The target is isopentenyl-diphosphate Delta-isomerase from Gammaproteobacteria: MIEEQVILVDPQGRELGEKEKMQAHRDGDLHLAFSVLLYRNRSDQREYLMHQRALGKYHSGGLWTNTCCSHPRVGETFAQAGIRRLEEEMGITAVQQLTDIGHFVYRAELDSQLVEHELDHILVAQVDELTVSPHPDEVMAYRWWPSGELAQAVVDTPELFTAWFPQVLAETENC

The starting design is a 65-residue helical minibinder: RLTRKEIREEAKKRLEKYKEEKGLSDKEFQKALIRALGFLFLHYEEYEDFDEAYDTFLKQYEREQ

Folding the sequences together gives this model.
């Protein structure tokens, strides 16, 4: 079994090396991450492709979040990593390009003595019809969510969403 | 320390006053609230209390307007 690696960075995003994913989370090391949010236009509003994290995920199981999120591998661009994870998590193979619209840093203590400390890049694409075939170990449900309904759900029931999703939505709505 | 639900309730209360003071539309208010939740859910614990975190958010928000 190959141990998953993450890329460690300083606060300016300069790469410092790599470390096994779970150890980075135990040590609270700042590392690169990304969040993909796909959208499509309907006649009266934008819809976002959301997923519900599988219950067995190492954190935030059962919560709703953007289309996919993960960590780039050494040597991958963010777009390459996002396209790879779209296939791995969601079975989506039709996306050829992702736009990096910005990043943010956050630190959150998780259950089980883990810390999420990420420089998270937000990657977006407008899409048309997609085949979605989620991996059940990663995703327990998915939904095309109308933007107005999603915004209201985030405001009314924020506990149903991952900690980072409101920031991802806020940035995506600005572009 | 406040939960996400309590953070949402406090942020909404503060922004409702701000909406009235600045004449924000309902749509502008909802966008401001989502941006506030985006900031506060990630950074609230970095501050002494909610007031400090909210004031920091609001300064940044107003700079972006």
């Amino acid at each position: 079994m190959i141990e998953e690696q993450v890329i460690l960075v300083d606060p300016q995003g300069r790469e410092l090396g790599e470390k096994e994913k779970m150890q980075a989370h135990r040590d609270g090391d700042l590392h690169l991450a990304f969040s993909v949010l796909l959208y499509r236009n309907r006649s009266d509003q934008r819809e976002y492709l959301m997923h519900q994290r599988a219950l067995g995920k190492y954190h935030s199981g059962g919560l709703w979040t953007n289309t996919c999120c993960s960590h780039p591998r050494v040597g991958e661009t963010f777009a390459q990593a996002g396209i790879r994870r779209l296939e791995e998590e969601m079975g989506i193979t039709a996306v050829q390009q992702l736009t990096d619209i910005g990043h943010f840093v956050y630190r959150a203590e998780l259950d089980s003595q883990l810390v999420e400390h990420e420089l998270d890049h937000i990657l977006v694409a407008q899409v048309d019809e997609l085949t979605v075939s989620p991996h059940p170990d990663e995703v327990m449900a998915y939904r095309w969510w109308p933007s107005g309904e999603l915004a209201q759900a985030v405001v009314d029931t924020p506990e149903l969403f991952t900690a980072w999703f409101p920031q991802v939505l806020a940035e995506t709505e600005n572009c | 320390r406040l939960t996400r639900k309590e953070i949402r309730e406090e942020a909404k209360k503060r922004l409702e006053k701000y909406k009235e003071e600045k004449g924000l539309s309902d749509k502008e208010f909802q966008k401001a609230l989502i941006r506030a939740l985006g900031f506060l859910f990630l950074h609230y614990e970095e501050y002494e209390d909610f007031d400090e975190a909210y004031d920091t958010f609001l300064k940044q928000y107003e700079r972006e307007q």

The site combines a largely helical stretch of the target, Ala151 to Asn174, with a strand carrying Phe104 and Tyr106. Below, residues numbered above 100 are the target's, and the rest are the binder's. All structures and binding outcomes here are computed predictions, not measurements. Each step edits the incumbent, the best design so far.

## Step 1: positions 8 and 37

With Arg8Tyr + Leu37His, the modelled interface deteriorates sharply, and the binder has no reliable placement. In the incumbent, Arg8 hydrogen-bonds to the Val155 backbone and rests against Pro158, while Leu37 grazes Val154, Val155 and Pro166. Tyrosine may miss that bond, and polar histidine may suit this greasy patch poorly.

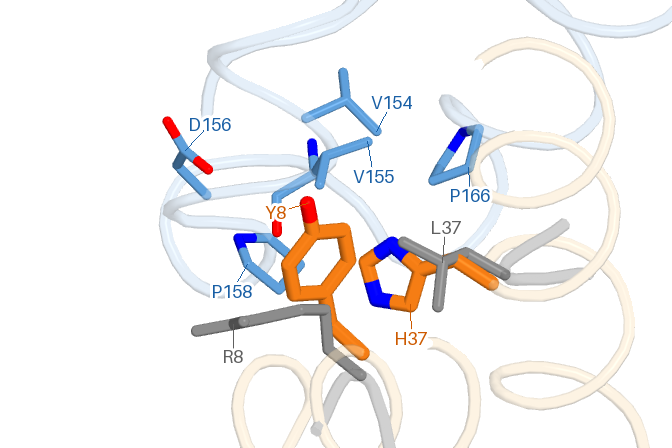
Arg8Tyr + Leu37His, overlaid on the earlier pose near Val155, Pro158 and Pro166, with old side chains gray, new ones orange and target residues blue. The close-ups each come from a single predicted structure, whose polar contacts are dashed; the text goes by what most predictions agree on, which may be fewer bonds.

## Step 2: positions 35 and 38

Arg35Lys + Gly38Ala makes the modelled interface deteriorate. Arg35 forms a salt bridge with Glu171 and a hydrogen bond to the Ala170 backbone; lysine keeps the charge but holds neither. Ala38 adds packing against Pro166 and Gln167, while Ile34 loses Leu169.

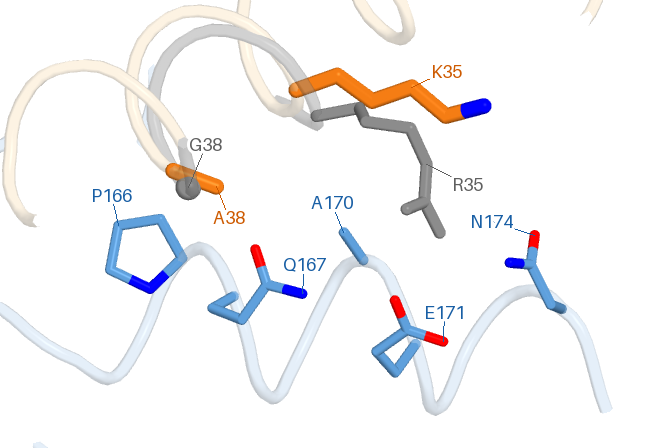
Arg35Lys + Gly38Ala beside Pro166, Gln167, Ala170 and Glu171.

## Step 3: positions 15, 38 and 56

The modelled interface deteriorates under Leu15Val + Gly38Ala + Thr56Val. Positions 15 and 56 have no lasting target contact before or after. Ala38 again meets Pro166 and Gln167, and Ile34 loses both Leu169 and Ala170, suggesting that the added methyl group props the binder's second helix away.

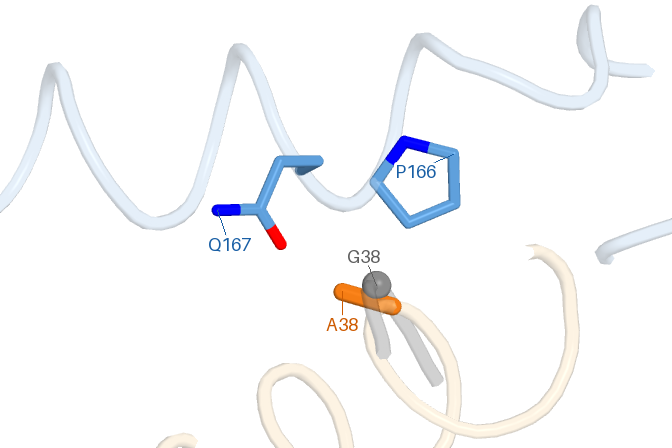
Gly38Ala beside Pro166 and Gln167.

## Step 4: positions 4 and 38

Arg4Lys + Gly38Ala causes the modelled interface to deteriorate severely. Arg4 hydrogen-bonds to the Phe161 backbone and packs against Ala163, whereas Lys4 here only skims that loop. Ile34 again loses Leu169 and Ala170, a recurrence that casts suspicion on Ala38, though it is never tested alone.

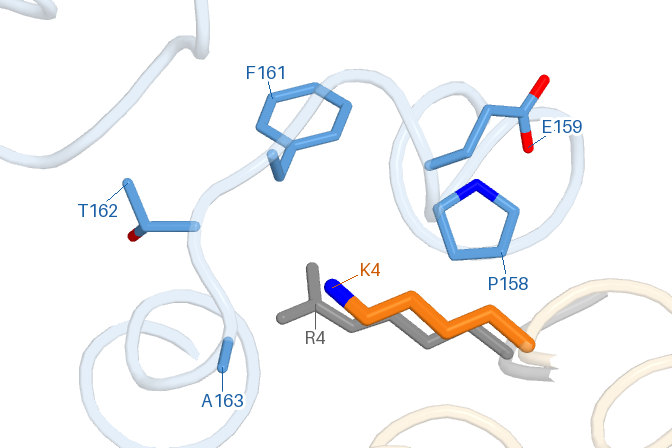
Arg4Lys near Pro158, Phe161 and Ala163.

## Step 5: positions 4, 8 and 42

After Arg4Lys + Arg8Lys + Leu42Phe, the modelled interface deteriorates drastically, leaving no dependable pose. Both arginines that bond to the target's backbone change at once. Leu42 nestles among Phe104, Tyr106, Ala163, Trp164 and Gln167, where a rigid ring may not fit, but the three effects cannot be separated.

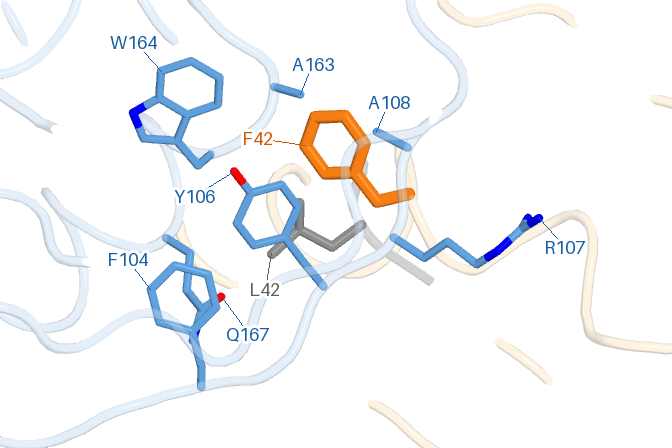
Leu42Phe among Phe104, Tyr106, Ala163 and Trp164.

## Step 6: positions 33, 41 and 43

For Leu33Phe + Phe41Tyr + His43Phe, the modelled interface deteriorates greatly. Phe33 retains Val155, and Tyr41 retains Pro158 and Pro166. Phe43 only brushes Tyr106, against which histidine packs, and Leu42 loses Ala163. These modest changes do not fully explain so large a decline.

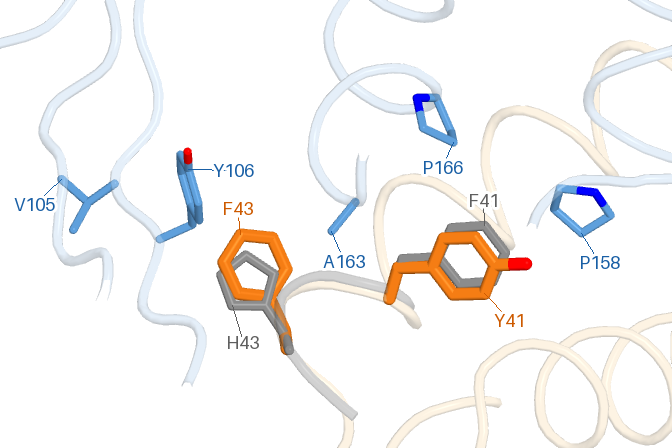
Phe41Tyr + His43Phe near Tyr106, Pro158 and Pro166.

## Step 7: positions 37 and 42

Leu37Ala + Leu42Thr makes the modelled interface deteriorate steeply, with no settled binding position. Both edits shrink a leucine. Threonine also brings a hydroxyl into the aromatic pocket around Leu42, so lost hydrophobic packing is a plausible cause.

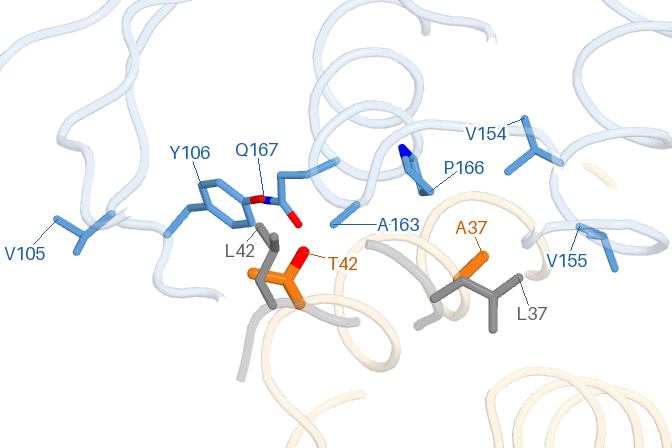
Leu37Ala + Leu42Thr near Tyr106, Val155, Ala163 and Pro166.

## Step 8: positions 33, 37 and 42

The modelled interface deteriorates sharply with Leu33Phe + Leu37Met + Leu42Tyr, and the placement becomes uncertain. Leu33 lies against Val155, with Leu37 nearby. Larger and smaller replacements for Leu42 have now both accompanied a lost pose, hinting at a need for matching shape, although other edits are always present.

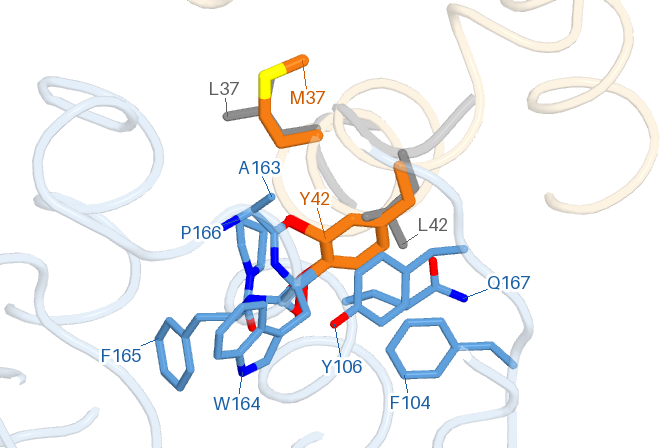
Leu37Met + Leu42Tyr near Phe104, Tyr106, Trp164 and Pro166.

## Step 9: positions 33, 35 and 39

Given Leu33Lys + Arg35Tyr + Phe39Ile, the modelled interface deteriorates badly, and no trustworthy pose emerges. Lysine puts a charge where leucine covers Val155, and tyrosine cannot form the Glu171 salt bridge. Either could matter more than replacing Phe39, which scarcely reaches Gln167.

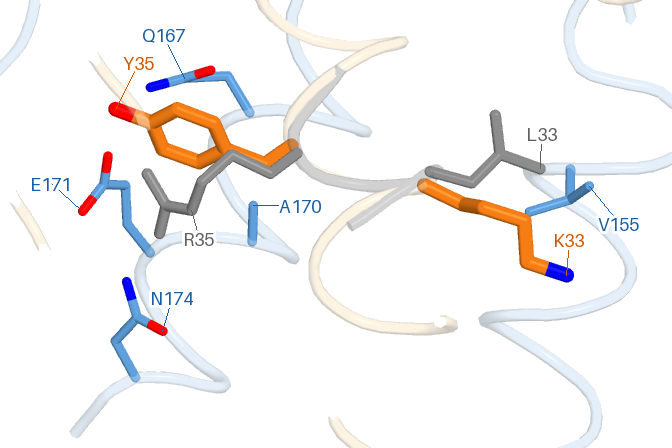
Leu33Lys + Arg35Tyr near Val155, Ala170 and Glu171.

## Step 10: positions 34, 37 and 42

Under Ile34Trp + Leu37Val + Leu42Thr, the modelled interface deteriorates heavily, again without a reliable pose. Ile34 fits among Ala151, Leu169 and Ala170, where tryptophan is probably too bulky. The two shortened leucines may also surrender nonpolar contact.

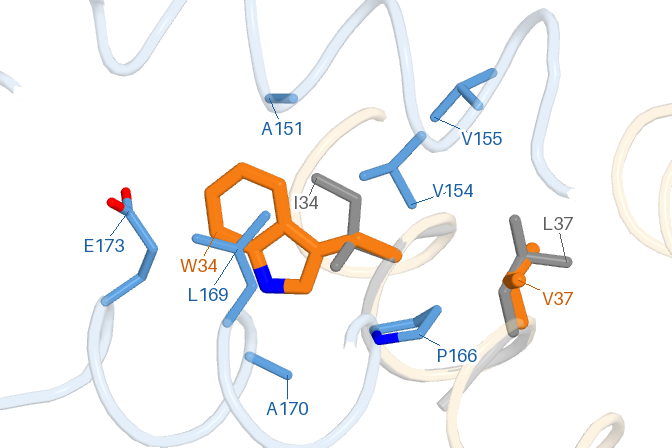
Ile34Trp + Leu37Val, overlaid on the earlier pose near Ala151, Val155, Leu169 and Ala170.

## Step 11: positions 30 and 55

With Gln30Val + Asp55Asn, the modelled interface improves, and this variant becomes the incumbent. Val30 gives up glutamine's hydrogen bond to Gln152 but stays against Ala151, while Arg4 gains packing with Pro158 and Leu37 with Val155. A compact nonpolar residue may seat the helix better. Position 55 makes no steady target contact, though removing its charge could help indirectly.

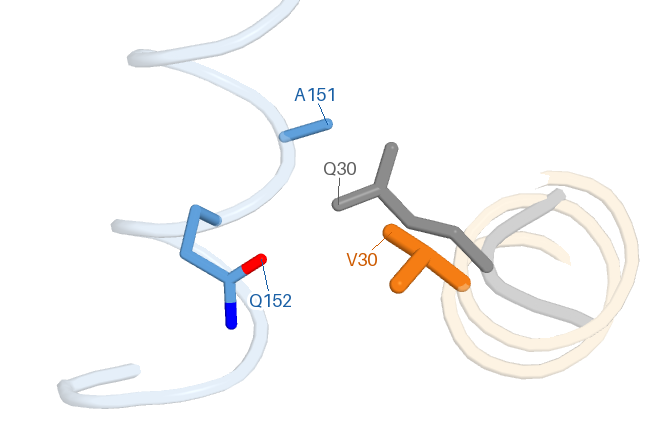
Gln30Val beside Ala151 and Gln152.

## Step 12: positions 5 and 9

The modelled interface improves with Lys5Arg + Glu9Asp, and both edits carry forward. Arg5 keeps lysine's salt bridge with Glu159 and also lies against Pro158, perhaps thanks to its longer side chain and flat guanidinium group. Position 9 has no persistent target contact either way, and Leu37 loses its packing with Val155.

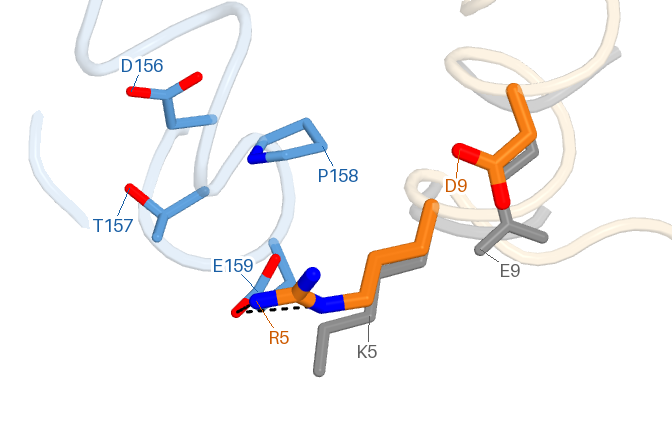
Lys5Arg + Glu9Asp near Pro158 and Glu159.

## Step 13: positions 5 and 35

Arg5Lys + Arg35Phe sees the modelled interface deteriorate. Lys5 still pairs with Glu159 but loses Pro158. Phe35 packs against Ala170 and Asn174, yet cannot pair with Glu171. The ring's packing may be a poor exchange for that salt bridge, though the reversal at position 5 could contribute too.

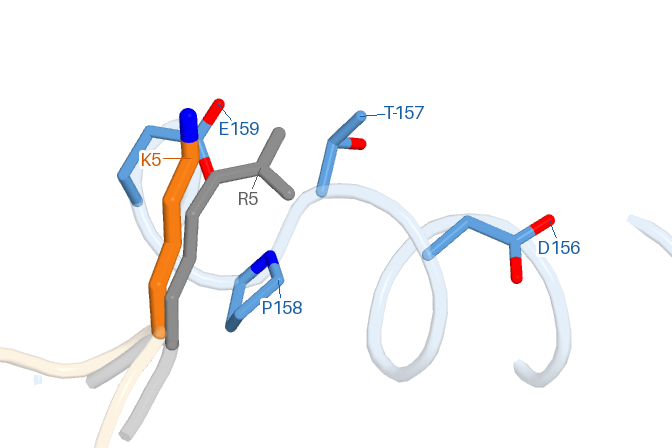
Arg5Lys near Pro158 and Glu159.

## Step 14: positions 33 and 34

Following Leu33Trp + Ile34Met, the modelled interface deteriorates. Trp33, despite its size, finds only leucine's partner, Val155. Met34 trades Ala170 for Pro166, and neighbouring Arg35 exchanges its Glu171 salt bridge for a hydrogen bond to Asn174. This rearrangement suggests a less favorable seating of the helix.

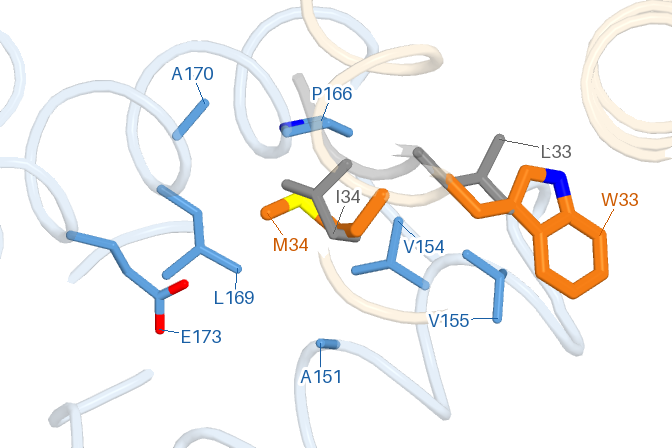
Leu33Trp + Ile34Met near Val155, Pro166, Leu169 and Ala170.

## Step 15: positions 4, 33 and 39

Arg4Lys + Leu33Met + Phe39Leu makes the modelled interface improve, giving a new incumbent. Lys4 preserves the Phe161 backbone bond and packing with Pro158, Glu159 and Ala163, so lysine's poor showing in step 4 probably depends on context. Met33 still covers Val155, and Leu39 still only grazes Gln167.

Elsewhere, Val30 gains Gln152, Leu37 gains Pro166 and Leu42 trades Gln167 for Trp164, while Arg5 loses Pro158. Better nonpolar packing may explain the gain, but no single edit can take credit.

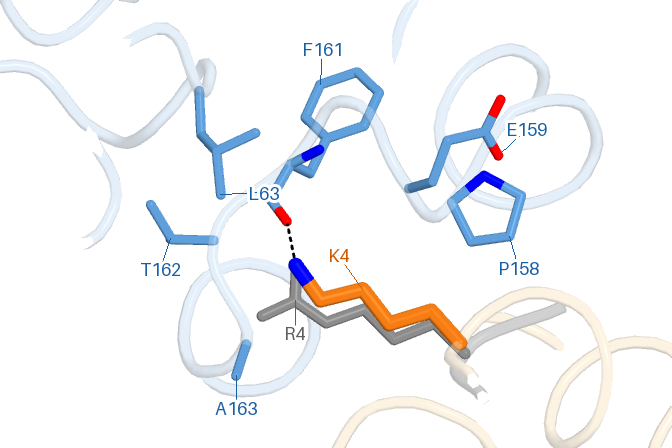
Arg4Lys beside Pro158, Glu159, Phe161 and Ala163.

## Step 16: positions 4 and 34

With Lys4Asp + Ile34Met, the modelled interface deteriorates. Asp4 keeps only Pro158: it is short, cannot donate the bond to Phe161 and is probably repelled by Glu159. Arg1 also loses a salt bridge with Glu109. Met34 retains isoleucine's partners and adds Pro166, so position 4 looks the likelier cause.

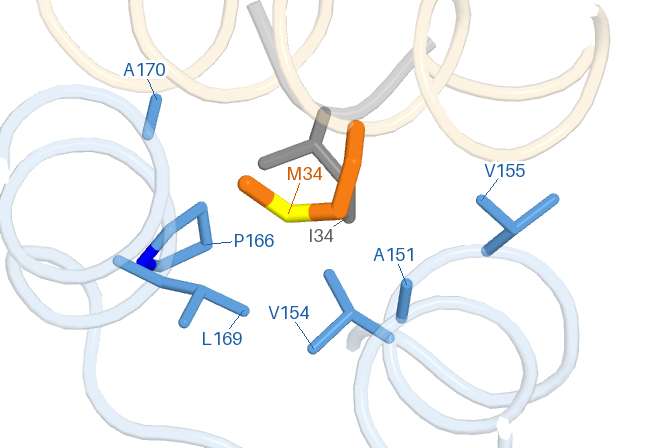
Ile34Met among Ala151, Val154, Pro166, Leu169 and Ala170.

## The resulting design

The best design comes from step 15 and carries Arg4Lys + Lys5Arg + Glu9Asp + Gln30Val + Leu33Met + Phe39Leu + Asp55Asn. Its interface is confidently predicted and far better than the modelled starting one.

Its sequence is: RLTKREIRDEAKKRLEKYKEEKGLSDKEFVKAMIRALGLLFLHYEEYEDFDEAYNTFLKQYEREQ

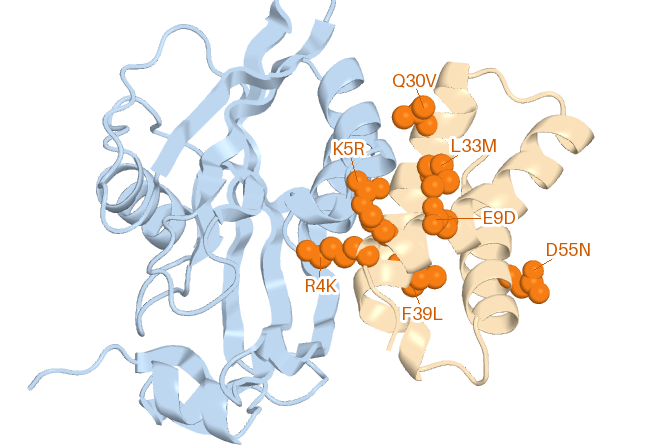
The final complex, with the target pale blue, the binder pale orange and side chains that differ from the start as orange spheres.

## What this target wants

The predictions favor a nonpolar face on the binder's second helix: compact Val30 against Ala151, leucine or methionine at 33 over Val155, Ile34 against Leu169 and Ala170, Leu37 and Phe41 by Pro166, and Leu42 in the pocket of Phe104, Tyr106 and Trp164. His43 adds contact with Tyr106, and glycine appears to suit the close approach at 38.

Around that face, they favor long, positive side chains. Arg1, Arg5 and Arg35 pair with Glu109, Glu159 and Glu171, respectively. Lysine or arginine at 4 bonds to the Phe161 backbone, and Arg8 to that of Val155 and Asp156.

The predictions discourage an acid at 4, losing Arg8 or Arg35, bulky rings at 33 or 34, a side chain at 38, and replacing Leu37 or Leu42. Because every step combines edits, these preferences remain inferences about individual positions.